# Side-chain substitutions in a minibinder for a phosphonate ABC transporter ATP-binding protein

A surface that mixes arginines and acidic residues with hydrophobic patches poses a chemical problem: a binder must cover the nonpolar groups without stranding nearby charges away from water. The site considered here, on a bacterial phosphonate ABC transporter ATP-binding protein, had this character. All structures and binding effects described were predicted by computation, and none was measured in a laboratory.

Target sequence: MRVAAAKGKGEPAALEAEGLWKRFGERQVLRGASLEVAAGEFVALLGPSGAGKSTLFRCLTRLEEPDKGTIRIAGHPFHDLYGRRLADARRSVGVVFQQFNLVRRLSALDNVLAGRLATTPFWRVALRRFTEEDRERAALALDRVGLLPQAHQRADTLSGGQQQRVAIARAIAQGSRVLLADEPVASLDPANARRVLGLMRELGRETGLAVLCTLHQPDLAHEFGDRILRMEGGRVVPDRSGADFGVAAPVGFLGEPDYEPGGEPEDACEEGGRGSGRVLALKGARPLLR

Starting binder, 92 residues: MEIEELIEKLKKILKENRDNMLLLNNYESVKAIKKDGVKSEESKELQEKLYKILNEKKPQDITMDDLFELAKIQDKFVDIINKAVEEAEESN

Here is the predicted structure of the unmutated complex.
Amino acid sequence: MRVAAAKGKGEPAALEAEGLWKRFGERQVLRGASLEVAAGEFVALLGPSGAGKSTLFRCLTRLEEPDKGTIRIAGHPFHDLYGRRLADARRSVGVVFQQFNLVRRLSALDNVLAGRLATTPFWRVALRRFTEEDRERAALALDRVGLLPQAHQRADTLSGGQQQRVAIARAIAQGSRVLLADEPVASLDPANARRVLGLMRELGRETGLAVLCTLHQPDLAHEFGDRILRMEGGRVVPDRSGADFGVAAPVGFLGEPDYEPGGEPEDACEEGGRGSGRVLALKGARPLLR
Amino acid sequence: MEIEELIEKLKKILKENRDNMLLLNNYESVKAIKKDGVKSEESKELQEKLYKILNEKKPQDITMDDLFELAKIQDKFVDIINKAVEEAEESN
């Protein structure tokens, strides 16, 4: 049987958000934010602090309710799902967060196994057991992130880079089709940051995992992203520093946000649109530290 | 304990723990239960159990037993919501 039979119609995006609006009191944070991520695609989302990236991710996980707009997971209206259909759709969404929210006293393997609980049939949960398949998938996920030797170490004994890879393994073991990675490398040194980003890109190529990843570093976005988007004034727009922007960018992408963070991505070494700005960024490339 | 208090507790925790899928799923289920006006005694018992777990430990300090209990609570919420949706559709 052909995998791509009837390929003539566009397959639904793995993730699609259309026209998301979100206000908190008097502050309109999202202003028609739209994006999509195809299966196997790594989309990098750039933008200054305060542009609405965190609010967007909270809406995509339904932690916040958007005031308007729709969200689809694999073509299914995520915002309209309830009960079993919601649980099924949500199983396919993994989240990686910069703070390594692992259970400290559990081993790396046990943290990865916890991802299986989102997909485990309720009878297995009642028996308080993981199946052999659960254990196999968890071990394979750890192996994919290069941490199988550390499977029995407690999460709190792992380095930050290792903890982040355990979190990715947990999302893999869950069976995620979409990974929402919210600044997943913000606290990592450059070598570990590249390893984590490279890992997520390879997962897309090998398993069809769709990745939406927020980043502060344009060089990392250009290195790893299949597409680069930018959060500006509560909207998602194509990255204007990318190859496809030129002067042909629609004027509508220049809409002014109420809370103008326009100059906010102040990569301190980056000045103007010079072609040699890449060289300066390399000289200043070192771990960000707050 | 009121359902609104549980919703706000979950939302507050999840601001820093969005990668905890069991908590996120339970948050959505509790919101759906409030929205649909489900008032069964089983639902109230599940809400109380969930609230107790959230008050006893931070998400990073819970046990494997707590994780299984959160998953069990989630499955039961899903069943309650599915039954309520089916009954509403049959009434149309």
């Amino acid at each position: 049987m052909r995998v791509a039979a009837a390929k003539g119609k566009g397959e639904p995006a793995a993730l699609e958000a259309e026209g998301l609006w979100k206000r908190f009191g008097e502050r309109q944070v999202l202003r028609g934010a739209s994006l999509e991520v195809a299966a196997g695609e790594f989309v990098a989302l750039l933008g200054p602090s305060g542009a609405g990236k965190s609010t967007l991710f909270r809406c995509l996980t339904r932690l916040e309710e958007p005031d308007k707009g729709t969200i689809r997971i694999a073509g299914h209206p995520f915002h309209d799902l309830y009960g079993r259909r919601l649980a099924d759709a949500r199983r396919s969404v993994g989240v990686v967060f910069q703070q390594f929210n692992l259970v400290r006293r559990l081993s790396a393997l046990d943290n990865v196994l916890a991802g299986r609980l989102a997909t485990t049939p309720f009878w297995r949960v009642a028996l308080r057991r993981f199946t052999e398949e659960d254990r196999e998938r968890a071990a394979l996920a750890l192996d994919r992130v290069g941490l199988l030797p550390q499977a029995h170490q407690r999460a709190d004994t792992l380095s930050g880079g290792q903890q982040q890879r355990v979190a990715i393994a947990r999302a893999i073991a869950q069976g995620s089709r979409v990974l929402l990675a919210d600044e997943p490398v913000a606290s990592l040194d450059p070598a570990n940051a590249r390893r984590v980003l490279g890992l997520m890109r390879e997962l897309g190529r090998e398993t069809g995992l769709a990745v939406l990843c927020t980043l502060h570093q344009p060089d990392l976005a250009h290195e790893f992203g299949d597409r680069i988007l930018r959060m500006e004034g509560g909207r998602v727009v194509p990255d204007r520093s990318g190859a496809d922007f030129g002067v042909a960018a629609p004027v509508g992408f220049l809409g002014e946000p109420d809370y103008e963070p326009g100059g906010e991505p102040e990569d301190a070494c980056e000045e103007g649109g010079r072609g040699s700005g890449r060289v300066l960024a390399l000289k200043g490339a070192r771990p960000l530290l707050r | 304990m009121e359902i609104e208090e549980l919703i706000e507790k979950l939302k507050k925790i999840l601001k820093e723990n969005r990668d905890n899928m069991l908590l996120l799923n339970n948050y959505e289920s509790v919101k759906a239960i409030k929205k649909d006006g489900v008032k069964s005694e089983e639902s109230k018992e599940l809400q109380e159990k969930l609230y107790k777990i959230l008050n006893e430990k931070k998400p990073q300090d819970i046990t494997m037993d707590d994780l299984f209990e959160l998953a069990k609570i989630q499955d039961k919420f899903v069943d309650i919501i599915n039954k309520a949706v089916e009954e509403a559709e049959e009434s149309n």

In the starting model, binder helices 1 and 2 lay against target L63 and its charged neighbours, and the loop between them reached target V95, F97 and N101. Binder helix 4 ran from target F130 to target R84. Each variant was built on, and compared with, the best design so far, called the reference. Below, residues belong to the binder unless marked as the target's.

## R18M

R18M left predicted binding about the same. In the loop after helix 1, R18 had formed a salt bridge with target D182 and rested against target R58, L63 and F97. Methionine made no lasting contact, and L24 lost its packing against target T61 and L63. Relief of repulsion from target R58 may have offset these losses. The starting design remained the reference.

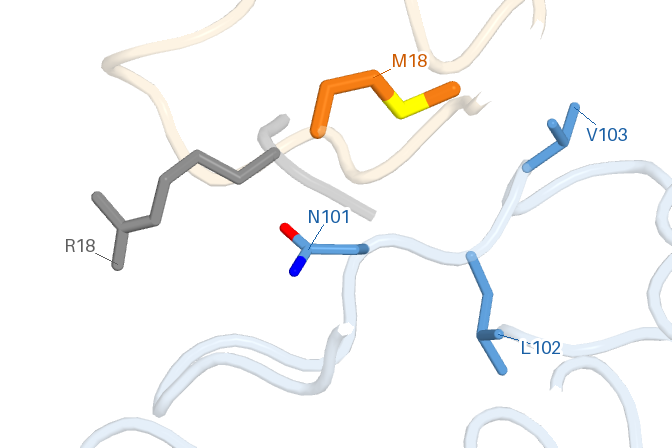
R18M near target N101, L102 and V103, with the old side chain gray, the new one orange and target residues blue. Only one of the repeated predictions is pictured each time, with dashes for its possible hydrogen bonds; the text goes by what most predictions agree on, which may be fewer bonds.

## K31Y

K31Y was predicted to weaken binding and was discarded. On helix 2, K31 had paired with target E65, a salt bridge that neutral tyrosine cannot make. That loss was a plausible cause, although the variant could not be placed reliably on the target.

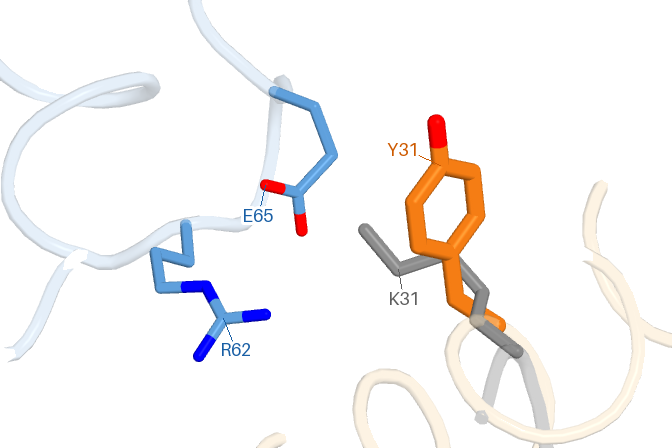
K31Y with target R62 and E65.

## N25E+K31N+D75A

N25E+K31N+D75A came out far behind in the prediction. In the reference, N25 and K31 of helix 2 had made a hydrogen bond to target R90 and a salt bridge to target E65, respectively, while D75 of helix 4 lay against target F122. With no dependable model of the new complex, the loss could not be assigned to any one substitution.

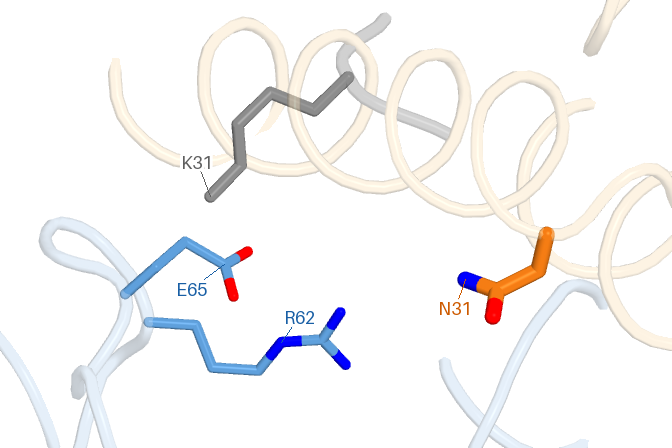
The K31N substitution beside target R62 and E65.

## L22A+K72R

The pair L22A+K72R was predicted to weaken binding greatly. L22 of helix 2 had packed against target L117, whereas K72 of helix 4 only grazed target V125. Shortening the leucine may have removed useful hydrophobic contact, but the binding geometry was uncertain and neither substitution was tested alone.

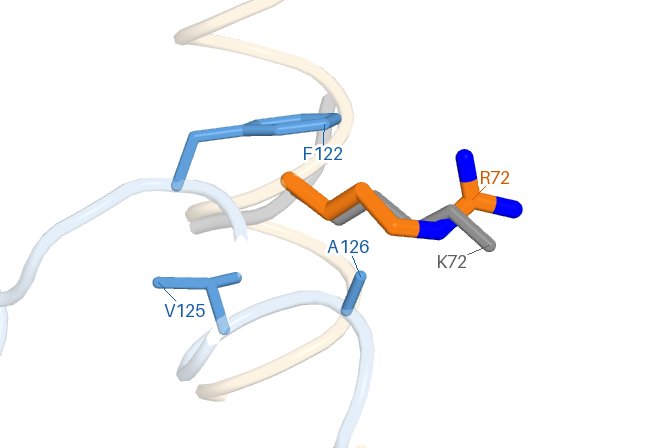
The K72R substitution with target F122, V125 and A126.

## R18E

With R18E, the design fell far behind in the prediction. No trustworthy bound arrangement emerged. Since methionine had been tolerated, losing the arginine's salt bridge seemed an insufficient explanation. More likely, a carboxylate was poorly suited to a spot beside acidic target D182 and nonpolar target L63 and F97.

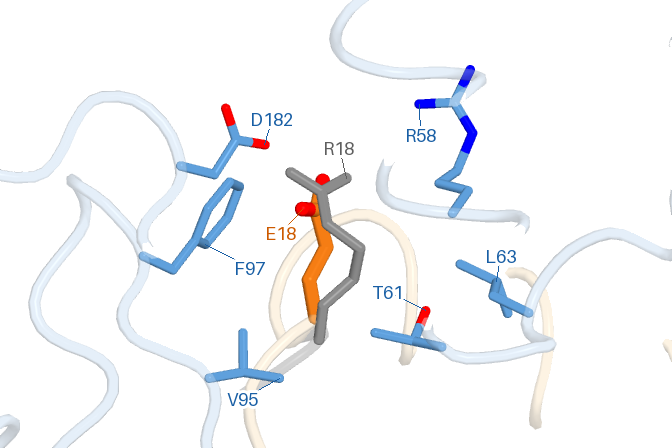
R18E among target R58, T61, L63, V95, F97 and D182.

## E28S+N82D

E28S+N82D was predicted to strengthen binding greatly and became the reference. On helix 2, E28 had formed salt bridges with target R62 and R90 but also sat near the like charge of target E65. The small, neutral serine hydrogen-bonded to target R90, as did the backbone of L24, and N25 gained packing against target A87. Y27 lost its hydrogen bond to target L63.

On helix 4, D82 kept the asparagine's hydrogen bond to the backbone of target R84 and added a salt bridge to its side chain. Less repulsion at position 28, better charge pairing at 82, or both could have produced the gain.

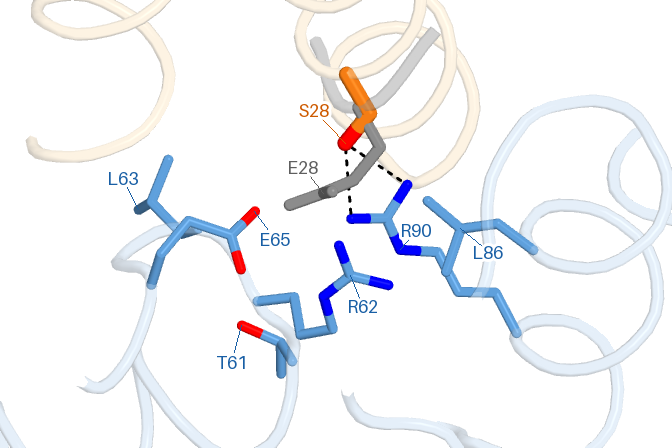
E28S with target T61, R62, L63, E65, L86 and R90.

## K15M+I81N

K15M+I81N came out far behind the new reference in the prediction. Methionine gave up the salt bridge from K15, on helix 1, to target E64. The binder shifted, separating K11 from target E64, L14 from target L63 and R18 from target F97. Position 81, on helix 4, only brushed target Y82 and G83 before and after, and which substitution drove the shift was unresolved.

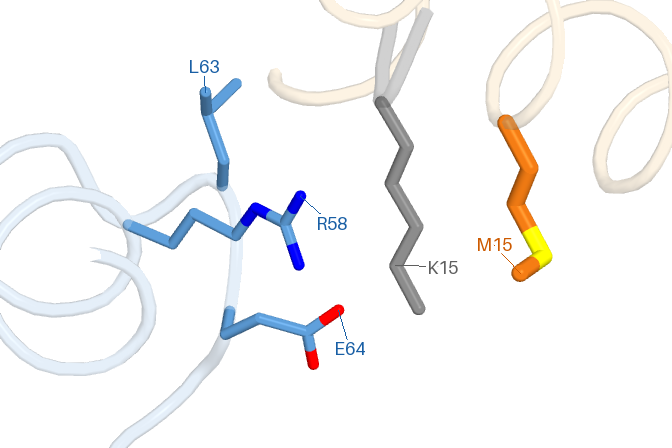
K15M near target R58, L63 and E64.

## Q60M+D75P

Q60M+D75P was predicted to weaken binding sharply. Loop residue Q60 had lain against target R104, with a hydrogen bond between their backbones, and D75 had engaged target R84 and F122. Proline lacks both the charge to pair with arginine and the amide hydrogen a helix uses, so it may have disrupted helix 4. The complex was too uncertain to confirm this or to exclude an effect of Q60M.

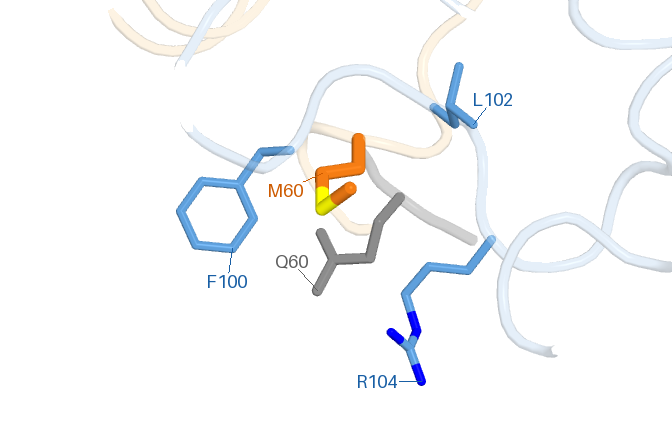
Q60M with target F100, L102 and R104.

## K15T

K15T came out about level in the prediction and was not kept. Threonine lost the salt bridge to target E64 and only skimmed target R58 and L63. That bridge therefore appeared dispensable, suggesting that K15M+I81N had suffered from the methionine itself, from I81N or from their combination.

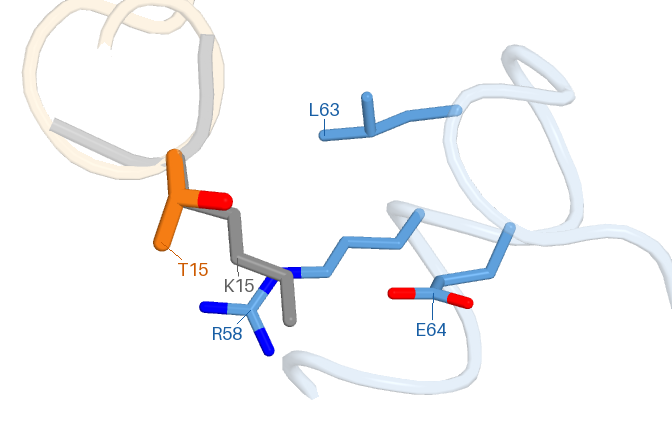
K15T beside target R58, L63 and E64.

## L14E+K72R

The prediction put L14E+K72R behind the reference. On helix 1, E14 traded the leucine's packing against target L63 for a salt bridge to target R58. K11 lost its bridge to target E64, although K31 gained one. R72 packed against target V125 but brought its charge near target R128. Lost hydrophobic contact, added repulsion or both may have outweighed the new pairings.

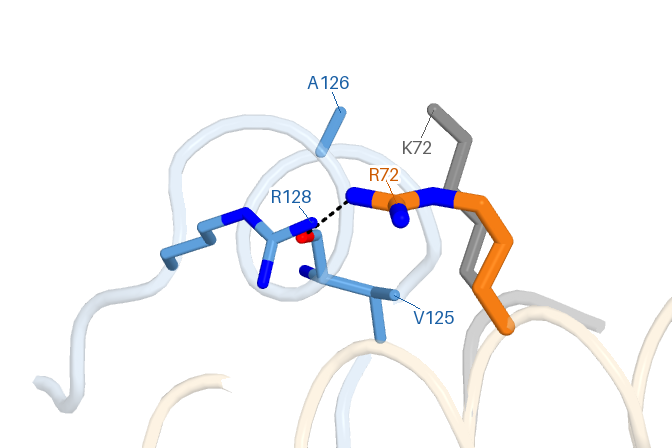
K72R with target V125, A126 and R128.

## I62Y

I62Y was predicted to strengthen binding and was carried forward. In the loop before helix 4, tyrosine made less contact with target V103 than isoleucine had. Elsewhere, D65 gained a backbone hydrogen bond to target R128, and L24 lost its own to target R90. These contacts did not readily explain the improvement.

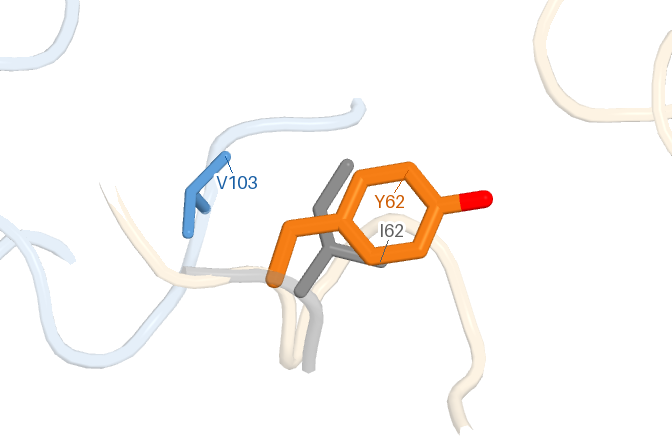
I62Y next to target V103.

## R18P+D36F+V78L

R18P+D36F+V78L came out ahead in the prediction and became the reference. P18 packed against target V95 and F97, giving up both the salt bridge to target D182 and the charge near target R58. On helix 2, F36 met target Y82, where aspartate had made no lasting contact, and K35 joined it. On helix 4, L78 kept the valine's packing against target G83 and R84 and also reached target A87. Broader nonpolar contact was a reasonable explanation, though the individual contributions were unknown.

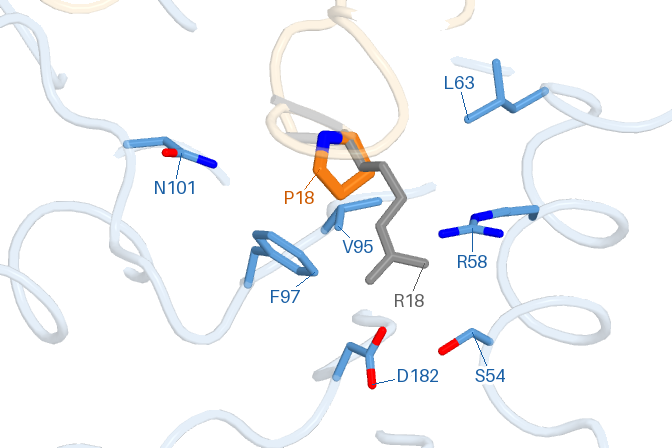
R18P among target S54, R58, L63, V95, F97, N101 and D182.

## D19P+L24I

D19P+L24I was predicted to weaken binding. Loop residue D19 had made a hydrogen bond to target N101 and a salt bridge to target R170, and proline replaced these with packing against target F97. On helix 2, I24 still touched target R90 but lost target L63. Either the missing polar contacts or the poorer fit of a β-branched side chain could have been responsible.

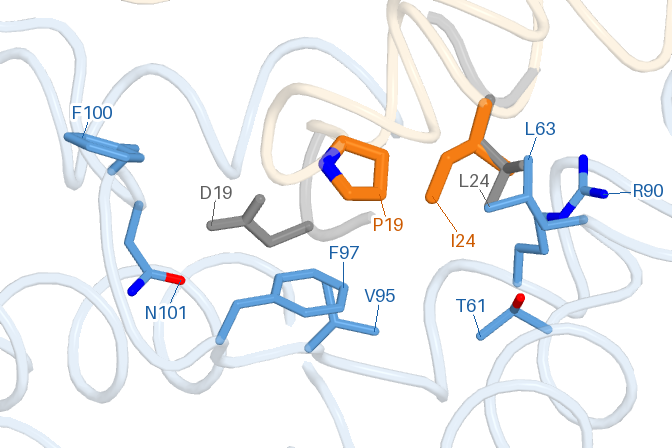
D19P+L24I with target T61, L63, R90, V95, F97, F100 and N101.

## M64Q+D65E

Predicted binding was essentially unchanged by M64Q+D65E, and the reference stood. On helix 4, M64 had packed against target D110 and F130, and D65 had held target R128 through a salt bridge and a backbone hydrogen bond. Both replacements made only glancing contact, suggesting some latitude at this end of the helix.

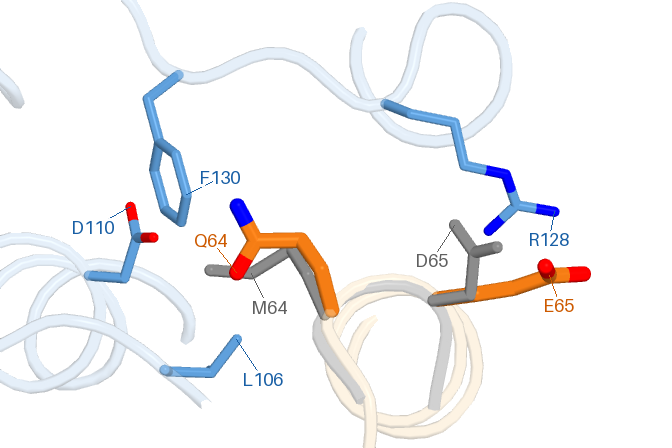
M64Q+D65E near target L106, D110, R128 and F130.

## K15E+L67V

K15E+L67V roughly tied with the reference in the prediction and was not adopted. Reversing the charge at position 15 exchanged one like-charged neighbour, target R58, for another, target E64, so the effects may have cancelled. On helix 4, valine, like leucine, only grazed target A114 and L117.

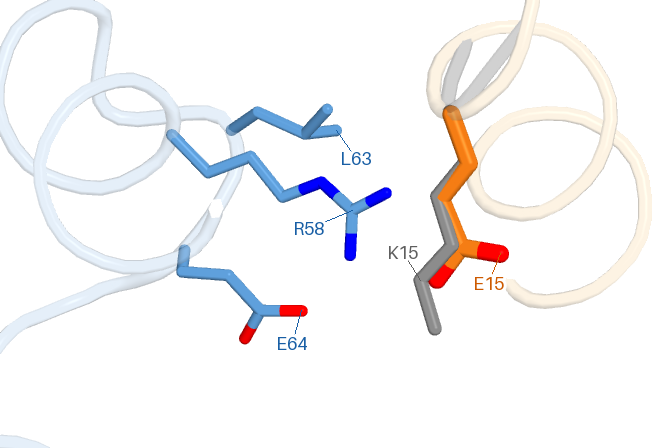
K15E with target R58, L63 and E64.

## N17Y

N17Y made no appreciable difference to predicted binding and was not retained. In the loop after helix 1, tyrosine packed against target N101, which asparagine had scarcely reached. Hydrogen bonds from E16 to target Q99 and from Q60 to target N101 disappeared, perhaps offsetting the gain.

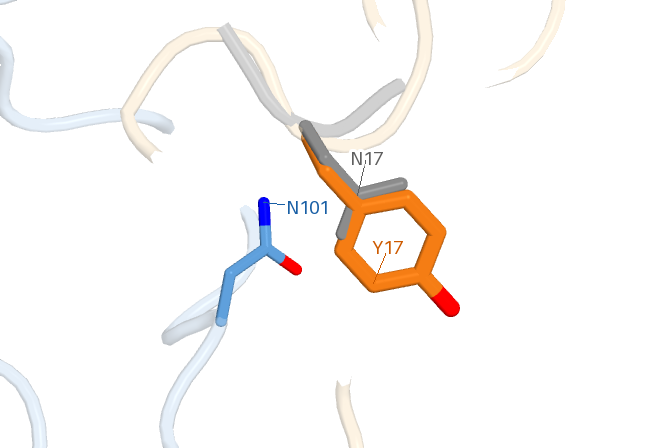
N17Y beside target N101.

## The final design and what the predictions favor

The best design carried R18P+E28S+D36F+I62Y+V78L+N82D and came out far ahead of the start in the prediction, with a confidently modelled interface.

Final sequence: MEIEELIEKLKKILKENPDNMLLLNNYSSVKAIKKFGVKSEESKELQEKLYKILNEKKPQDYTMDDLFELAKIQDKFLDIIDKAVEEAEESN

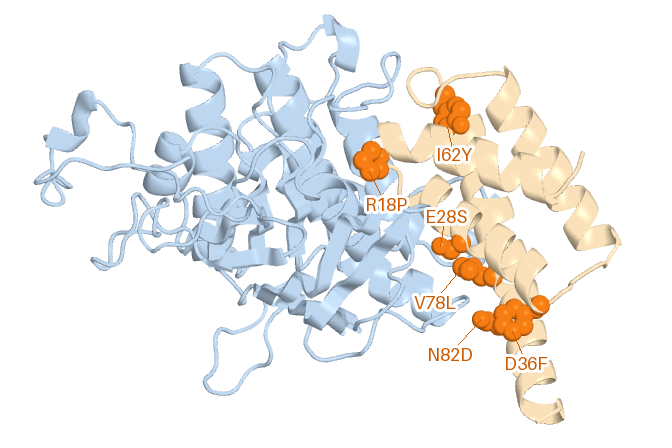
The final complex, with the target pale blue, the binder pale orange and side chains that differ from the start as orange spheres.

The predictions favored acidic side chains facing the target's arginines: D19 at target R170, D61 at target R104, E69 at target R128, and D75, D79 and D82 around target R84. Lysines at 11 and 31 answered target E64 and E65. Charge pairing was not a universal rule, however, since target R90 was met by the neutral hydrogen bonders N25 and S28.

Among these polar contacts, the favored design placed nonpolar groups on nonpolar surface: L14 and L24 on target L63, P18 on target V95 and F97, L22 and F68 on target L117, F36 on target Y82, and L78 on target A87. Tyrosine was preferred to isoleucine at 62 for unclear reasons, while positions 15, 17, 64, 65 and 67 each tolerated some change.

The predictions argued directly against glutamate at 18 and tyrosine at 31. Less certainly, because the substitutions came in combinations, they disfavored shrinking L22, charging L14, placing isoleucine at 24 or asparagine at 81, and replacing D19 or D75 with proline.